Student: The target, a CHCH-like Cx9C domain-containing protein of the IMS import disulfide relay system from Triparma, has a single tryptophan. Does the binder reach it?

Tutor: It does, in the model. Every structure and outcome here is a computer prediction, with no laboratory measurement behind it.

Student: The target sequence is: MSSISSDSLWAFVKISRVTCSDQNLSFLKCKNESEDPSSCLSQGSAVTNCYDRKYAELIASPCAPAFSAYEKCVTDKRGIYRECRDLQDKLMECAKENKVL

The starting minibinder, 94 residues long, is: MKKFFKLVKKLLKKIGNEQLKQKFDFVSEAIERSKSEDIEEIQPLVLILVSLLDKLESEIKSNDEFSEEIKKLFKEAKKYRDELIKKLIKSFNN

Backbone model:
């Protein structure tokens, strides 16, 4: 994990939920079907690798300013994300247009 | 969830795995700062948490020298992890 802040990680949650949904589901199904933690370690690593890859893609993309604006809003509103919904919508649309999603 | 985080931090301190402890502290802080009690909303953070607990369980099982106290404490953490998994599976199917 790079030195991403907890607010930045929280702001990234919605993107990671969508863009890494296949990895998330695969890991969750593996955990539901197996009691042996070693049998799902690769699926767990796939989840965190996907999150790291997509975060790097986002901050290197034209959407970095939109992410920074959303992150700042979430930080300023102390996690009251309803007041940041317009910025979140703009971020998600930018991410879709730039194939981060 | 605060009691669960305290339990796991106690376990990680007793085991002495600083890398795993740092990752756990980071994700638990992100969950606490989200101020969300809805695990569906914070699903990506919960999945990181489950992944870390899998690595912790693997380490405990691979080393027979760990005390029975550590094994008992992890048994409680394991129950909570299993409950989180079940809740996420139920919500995903709906």
């Amino acid at each position: 994990m790079s030195s991403i802040s907890s607010d930045s990680l929280w702001a990234f949650v919605k993107i990671s939920r969508v863009t890494c949904s296949d990895q998330n589901l695969s890991f969750l199904k593996c955990k539901n079907e197996s009691e042996d933690p070693s049998s799902c370690l690769s699926q767990g690593s796939a989840v965190t690798n996907c999150y790291d890859r997509k975060y790097a893609e986002l901050i290197a993309s034209p959407c970095a300013p939109a992410f920074s604006a959303y992150e700042k809003c979430v930080t300023d509103k102390r996690g009251i994300y309803r007041e940041c919904r317009d910025l979140q919508d703009k971020l998600m649309e930018c991410a879709k247009e730039n194939k981060v999603l | 969830m605060k009691k669960f985080f305290k339990l796991v931090k106690k376990l990680l301190k007793k085991i002495g795995n600083e890398q795993l402890k740092q990752k756990f502290d980071f994700v638990s802080e992100a969950i606490e700062r989200s101020k969300s009690e809805d695990i569906e909303e914070i699903q990506p953070l919960v999945l990181i948490l489950v992944s870390l607990l899998d690595k912790l369980e693997s380490e405990i099982k691979s080393n027979d020298e760990f005390s029975e106290e550590i094994k008992k404490l992890f048994k409680e953490a394991k129950k909570y992890r299993d409950e989180l998994i079940k809740k996420l599976i139920k919500s995903f199917n709906n």

How do they meet?

Tutor: That tryptophan is target W10, which lies near the binder's helix 2 along with S6, D7 and L9. Binder helix 3 runs past target V13, Y51, F27, K31 and P37, while helix 4 covers target L25 and L28. Each round is compared with the baseline, the best design so far.

Student: Rate K55I+I85K+F92M as a change to binding.

Tutor: Neutral, the prediction says, so the baseline stays. In helix 4, flexible M92 keeps the phenylalanine's contact with target L25 and adds L28, while K85 still lies against target K31. Position 55 only grazes target L41 either way. Binder P44 and V50 lose contacts, perhaps offsetting any gain.

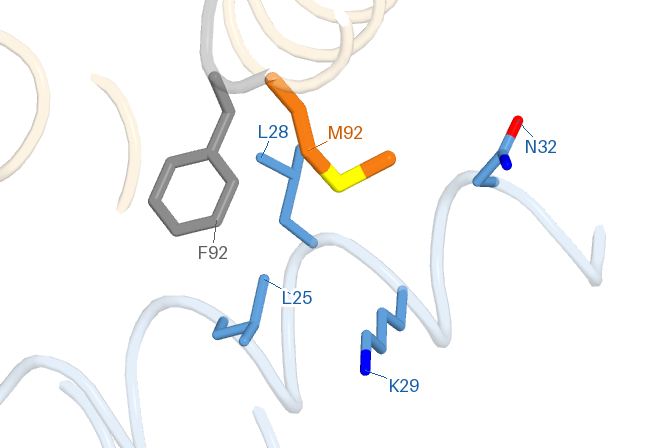
Binder F92M near target L25, L28, K29 and N32, with the old side chain gray, the new one orange and target residues blue. Dashes in these pictures mark polar contacts in a single prediction; the text goes by what most predictions agree on, which may be fewer bonds.

Student: True or false: E29Q+K55Q+E57H strengthens binding.

Tutor: False; predicted binding is essentially unchanged. Q29 in helix 2 hydrogen-bonds to target S6, which the glutamate simply rested against. H57 inherits the contact with target P37, and Q55 remains peripheral. The new bond brings the set no net advantage.

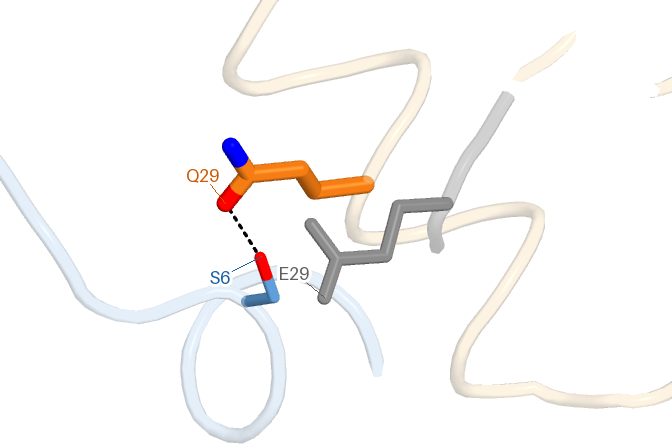
Binder E29Q beside target S6.

Student: How does K55E+I85L affect the favourability of binding?

Tutor: It is computed to be about the same. Leucine meets target K31 as the similar isoleucine does, and position 55 hardly reaches target L41, which probably explains why reversing its charge is tolerated.

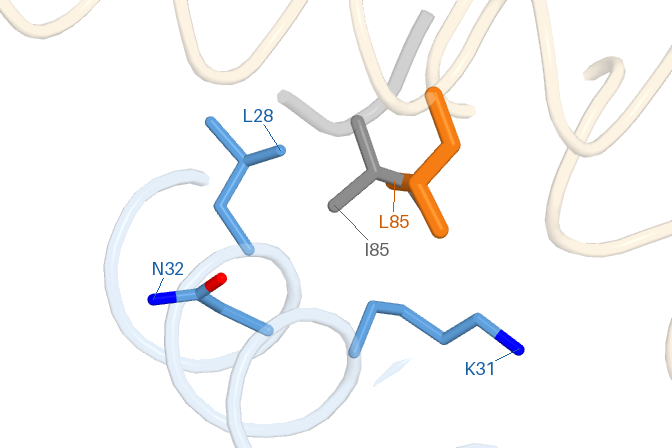
Binder I85L with target L28, K31 and N32.

Student: How would you rate D54N?

Tutor: Harmful, according to the model. D54 in helix 3 forms a salt bridge with target K31 and touches P37. Asparagine has a similar shape but no charge; it hydrogen-bonds to K31 and loses P37. Binder E57 takes up a salt bridge with K31, apparently without making up the loss.

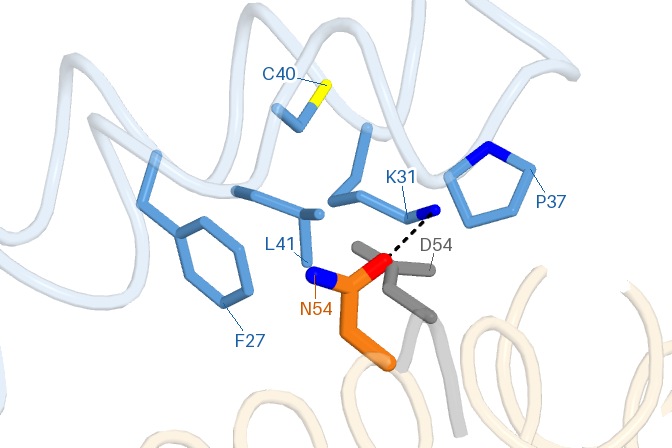
Binder D54N among target F27, K31, P37, C40 and L41.

Student: True or false: F26K improves binding.

Tutor: True, predicted binding improves, and this becomes the baseline. The phenylalanine in helix 2 lies against target I4 and L9. Lysine trades those contacts for a hydrogen bond to the backbone of target S2. I infer that the target's serine-rich N-terminal stretch, with its available backbone carbonyls, suits a long hydrogen-bond donor better than a ring.

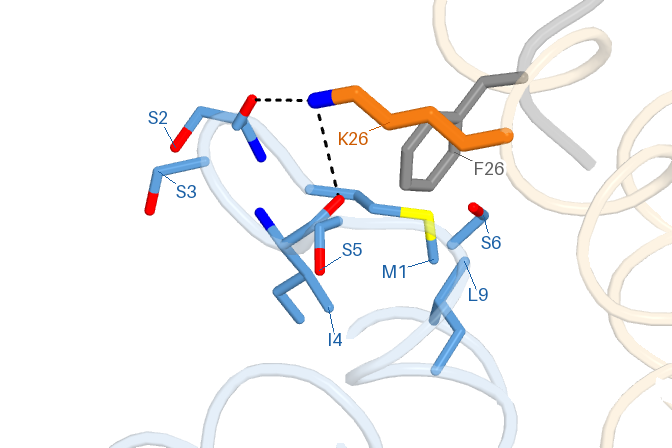
Binder F26K alongside target residues M1 to S6 and L9.

Student: What does L47M+K61L do to the favourability of binding?

Tutor: It goes down in the prediction, so both are dropped. L47 in helix 3 touches target N24 and F27; methionine keeps these and adds L28 and V47. Position 61 only brushes target P37, before and after. The added contacts don't explain the decline, and neither mutation can be blamed alone.

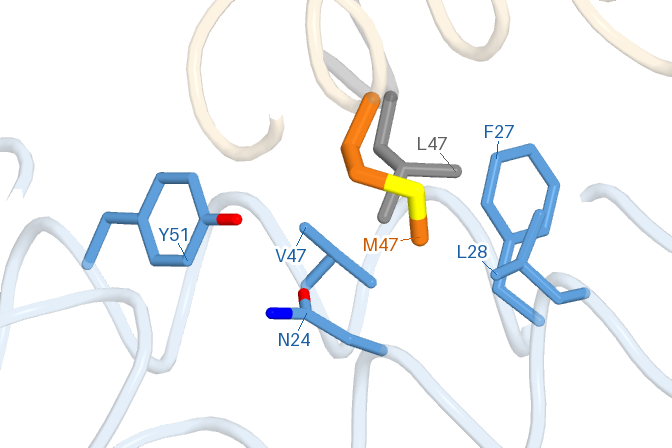
Binder L47M with target N24, F27, L28, V47 and Y51.

Student: Give me a rating for R33M+V50I.

Tutor: Beneficial, the model suggests, and both join K26 in the baseline. R33 in helix 2 has a salt bridge with target D7. Methionine gives that up and nestles against target S6, D7 and R78; a neutral chain may sit more comfortably near that arginine. In helix 3, I50 keeps valine's contact with target F27 but loses K31. The credit belongs to the pair.

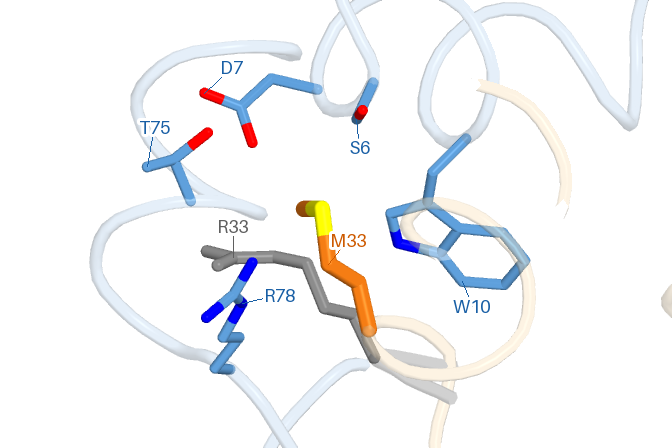
Binder R33M near target S6, D7, W10, T75 and R78.

Student: True or false: K26Q+V27E+E29S tightens binding.

Tutor: False; the model expects much weaker binding. Q26 hydrogen-bonds to the backbone of target I4, replacing K26's bonds to S2 and S6. The short S29 loses the hydrogen bond that E29 makes to target S6 in this baseline, and E27 puts a charge where valine skims target L9. Together they probably loosen helix 2's hold on the target's N-terminus.

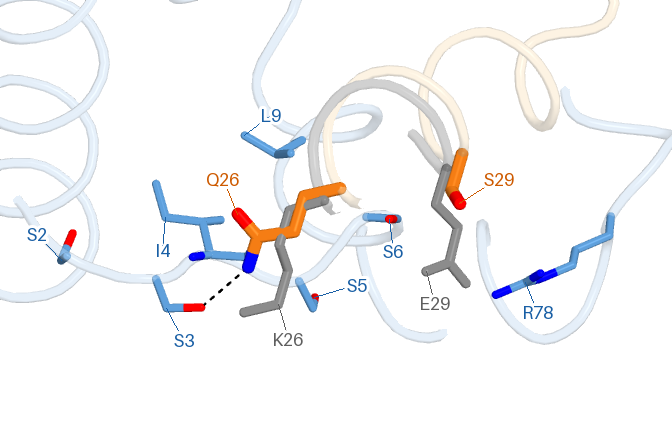
Binder K26Q and E29S with target residues S2 to S6, L9 and R78.

Student: How does favourability respond to K35R+E40T+L47R?

Tutor: It falls steeply in the prediction. R47 hydrogen-bonds to target N24 and Y51, but loses leucine's contact with L28 and brings a charge beside F27. T40 loses the backbone hydrogen bond to target R17. In the binder's loop, where K35 grazes target G79, R35 approaches the like charge of target R78. Any of these could contribute.

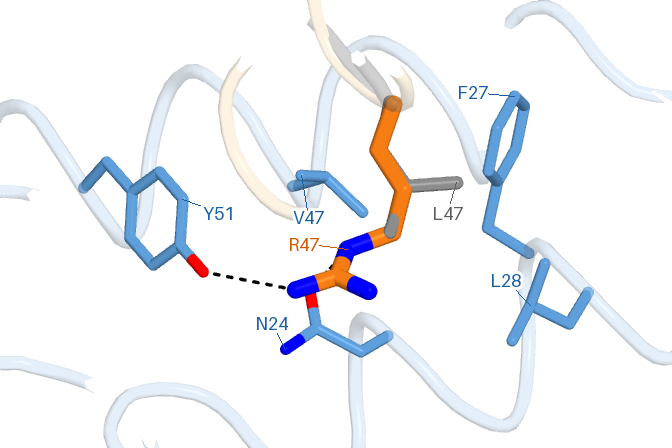
Binder L47R among target N24, F27, L28, V47 and Y51.

Student: Where would you rate Q22I+L52Y+S58I?

Tutor: As a predicted improvement, and all three enter the baseline. S58 in helix 3 scarcely reaches target L41, whereas isoleucine settles against P37, S38 and L41, a largely nonpolar patch. Y52 just reaches target T48, and position 22 stays clear of the target. I58 is the likeliest contributor, though it is not tested alone.

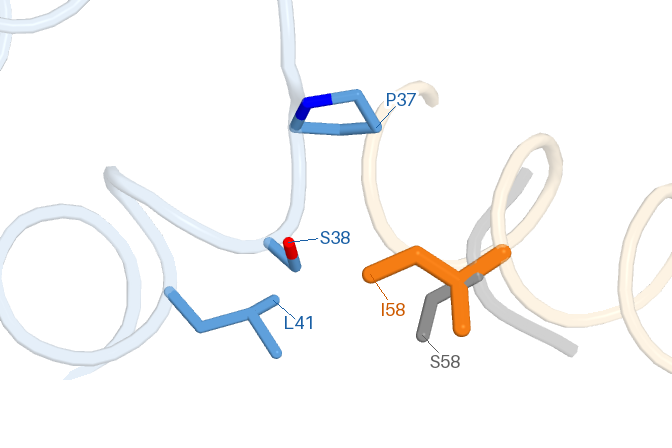
Binder S58I with target P37, S38 and L41.

Student: True or false: D54W makes binding stronger.

Tutor: False; computed binding is far weaker. Tryptophan touches target K31, D36, P37 and C40 and hydrogen-bonds to the P37 backbone, but the salt bridge is gone. Binder A30, L45 and I48 also lose contacts with target L9, Y51 and T48, respectively, suggesting that the bulky ring shifts the binder out of its fit.

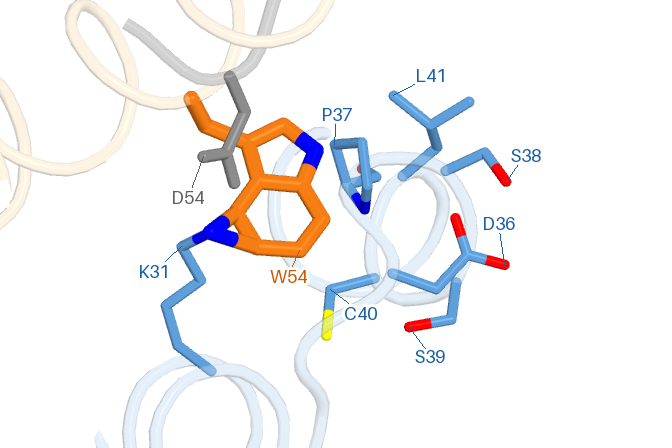
Binder D54W beside target K31 and residues D36 to L41.

Student: Is the favourability of binding affected by K2E?

Tutor: Not appreciably, in the prediction. Position 2 is in helix 1, and neither side chain has a lasting contact with the target.

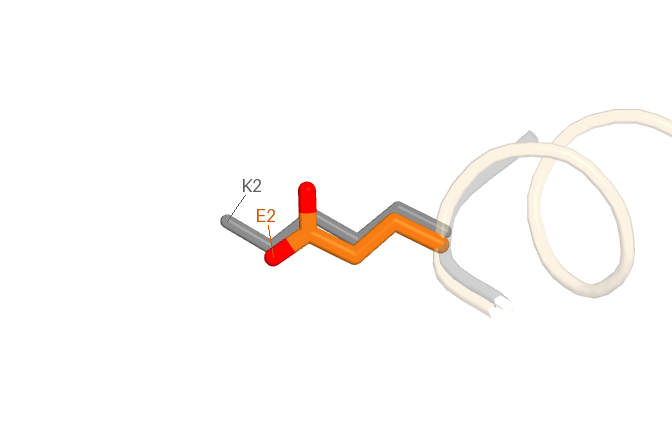
Binder K2E, with no target residue close enough to draw.

Student: Rate G16K+S34G for me.

Tutor: Predicted to be neutral. Loop position 16 is off the interface with either residue. S34 in helix 2 rests against target W10, while glycine only skims W10 and Y81. Binder E41 picks up contact with W10, which might compensate.

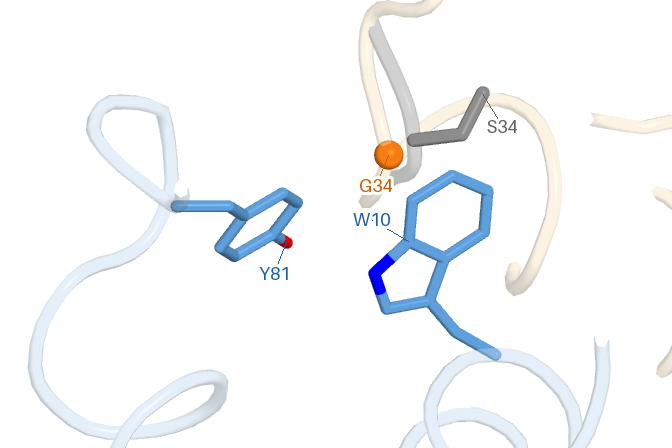
Binder S34G near target W10 and Y81.

Student: True or false: Q19E strengthens binding.

Tutor: False; modelled binding hardly moves. Although position 19 belongs to helix 2, neither glutamine nor glutamate engages the target there.

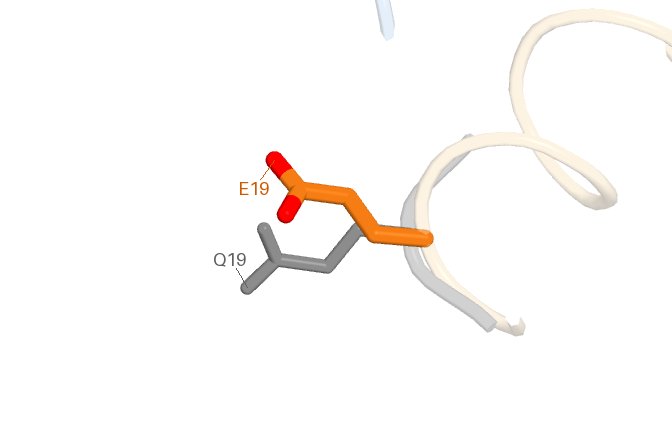
Binder Q19E, with no target residue within drawing range.

Student: What happens to favourability with E29N+E41S+I85F?

Tutor: The model has it going down. N29, shorter than glutamate, loses the hydrogen bond to target S6. S41 gives up a light touch on target W10, while F85 keeps target K31 and adds N32. Shortening position 29 again accompanies a decline, but other mutations come with it both times.

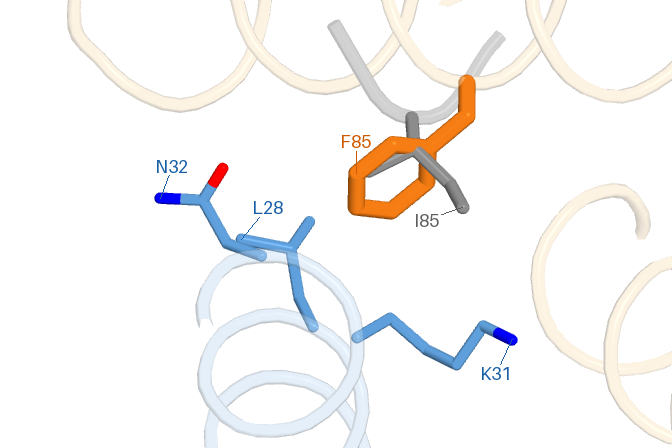
Binder I85F with target L28, K31 and N32.

Student: How does L12I+S34G rate?

Tutor: Neutral, as computed. Position 12 in helix 1 is away from the target, and G34 again loosens the contact with target W10. This time binder E41 gains nothing, so the serine may simply contribute little.

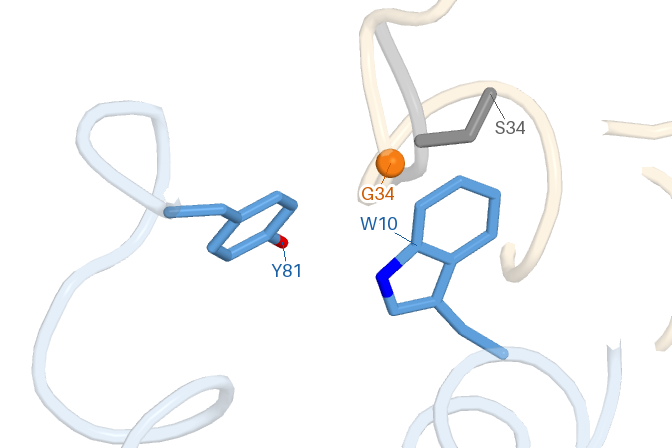
Binder S34G beside target W10 and Y81.

Student: True or false: L20M+Q43A+I85L improves binding.

Tutor: False; the prediction is about level with the baseline. Position 20 stays out of contact, A43 gives up only faint touches on target R17 and N24, and L85 preserves the contact with target K31.

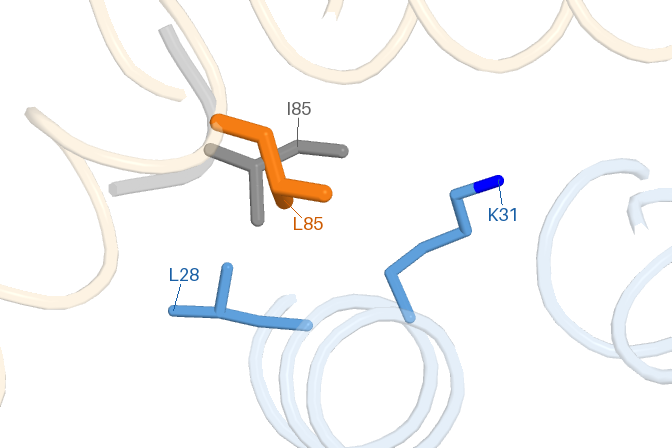
Binder I85L near target L28 and K31.

Student: How does K2E+S34G change favourability?

Tutor: It is expected to stay much the same. E2 remains off the interface, and G34 trades serine's contact with target W10 for glancing ones with W10, G79 and Y81. That matches the earlier rounds with these mutations.

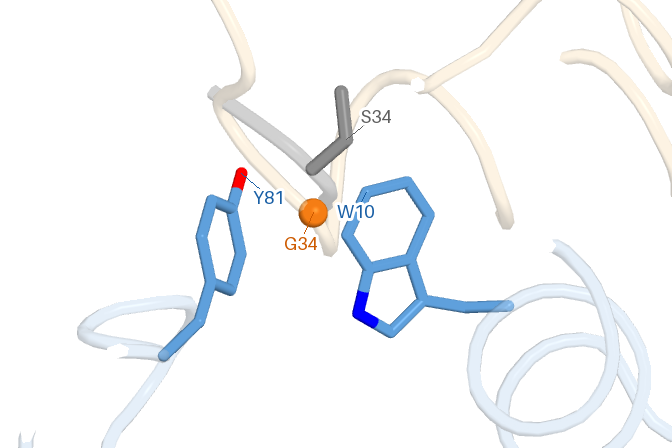
Binder S34G with target W10 and Y81.

Student: What is your rating for D54M?

Tutor: Neutral by prediction, so D54 stays. Methionine loses target K31 and the salt bridge, but keeps P37 and adds F27, C40 and L41. Flexible nonpolar packing seems able to replace the charge pair. Asparagine may offer too little of either, and tryptophan too much rigid bulk.

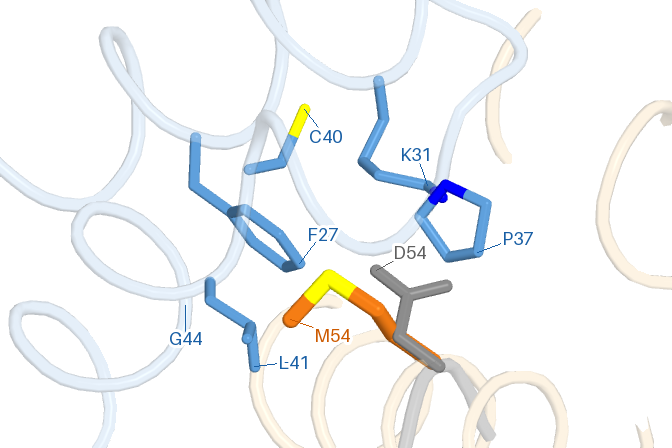
Binder D54M among target F27, K31, P37, C40, L41 and G44.

Student: Which design comes out best overall?

Tutor: The round 10 baseline, carrying Q22I+F26K+R33M+V50I+L52Y+S58I. It is predicted to bind far better than the start, and its interface is modelled with confidence.

Its sequence is: MKKFFKLVKKLLKKIGNEQLKIKFDKVSEAIEMSKSEDIEEIQPLVLILISYLDKLEIEIKSNDEFSEEIKKLFKEAKKYRDELIKKLIKSFNN

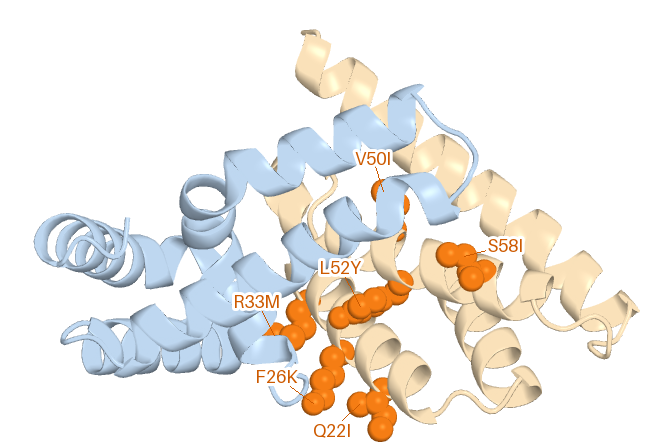
The whole final complex, with the target pale blue, the binder pale orange and side chains that differ from the start as orange spheres.

Student: So what does this target want from a binder?

Tutor: The predictions favor a largely nonpolar helix 3. Binder P44, L45 and I48 cover the region around target V13 and Y51, L47 and I50 meet target F27, and I58 reaches target P37 and L41. Binder L88, I89 and F92 extend that surface over target L25 and L28. At position 54 they favor aspartate paired with target K31, with methionine about equal.

On helix 2, they favor lysine at 26 to bond with the target's N-terminal backbone, glutamate or glutamine at 29 for target S6, and methionine at 33 near target D7 and R78, though its gain is shared with I50. Binder positions 2, 19, 34, 55 and 85 look tolerant of the substitutions tried.

They disfavor asparagine and especially tryptophan at 54. With less certainty, since these mutations come in groups, they also disfavor shortening 29, replacing L47, and adding glutamate at 27 or arginine at 35. Extra contacts alone are no guide: the predictions favor side chains that suit their patch while leaving the rest of the interface seated.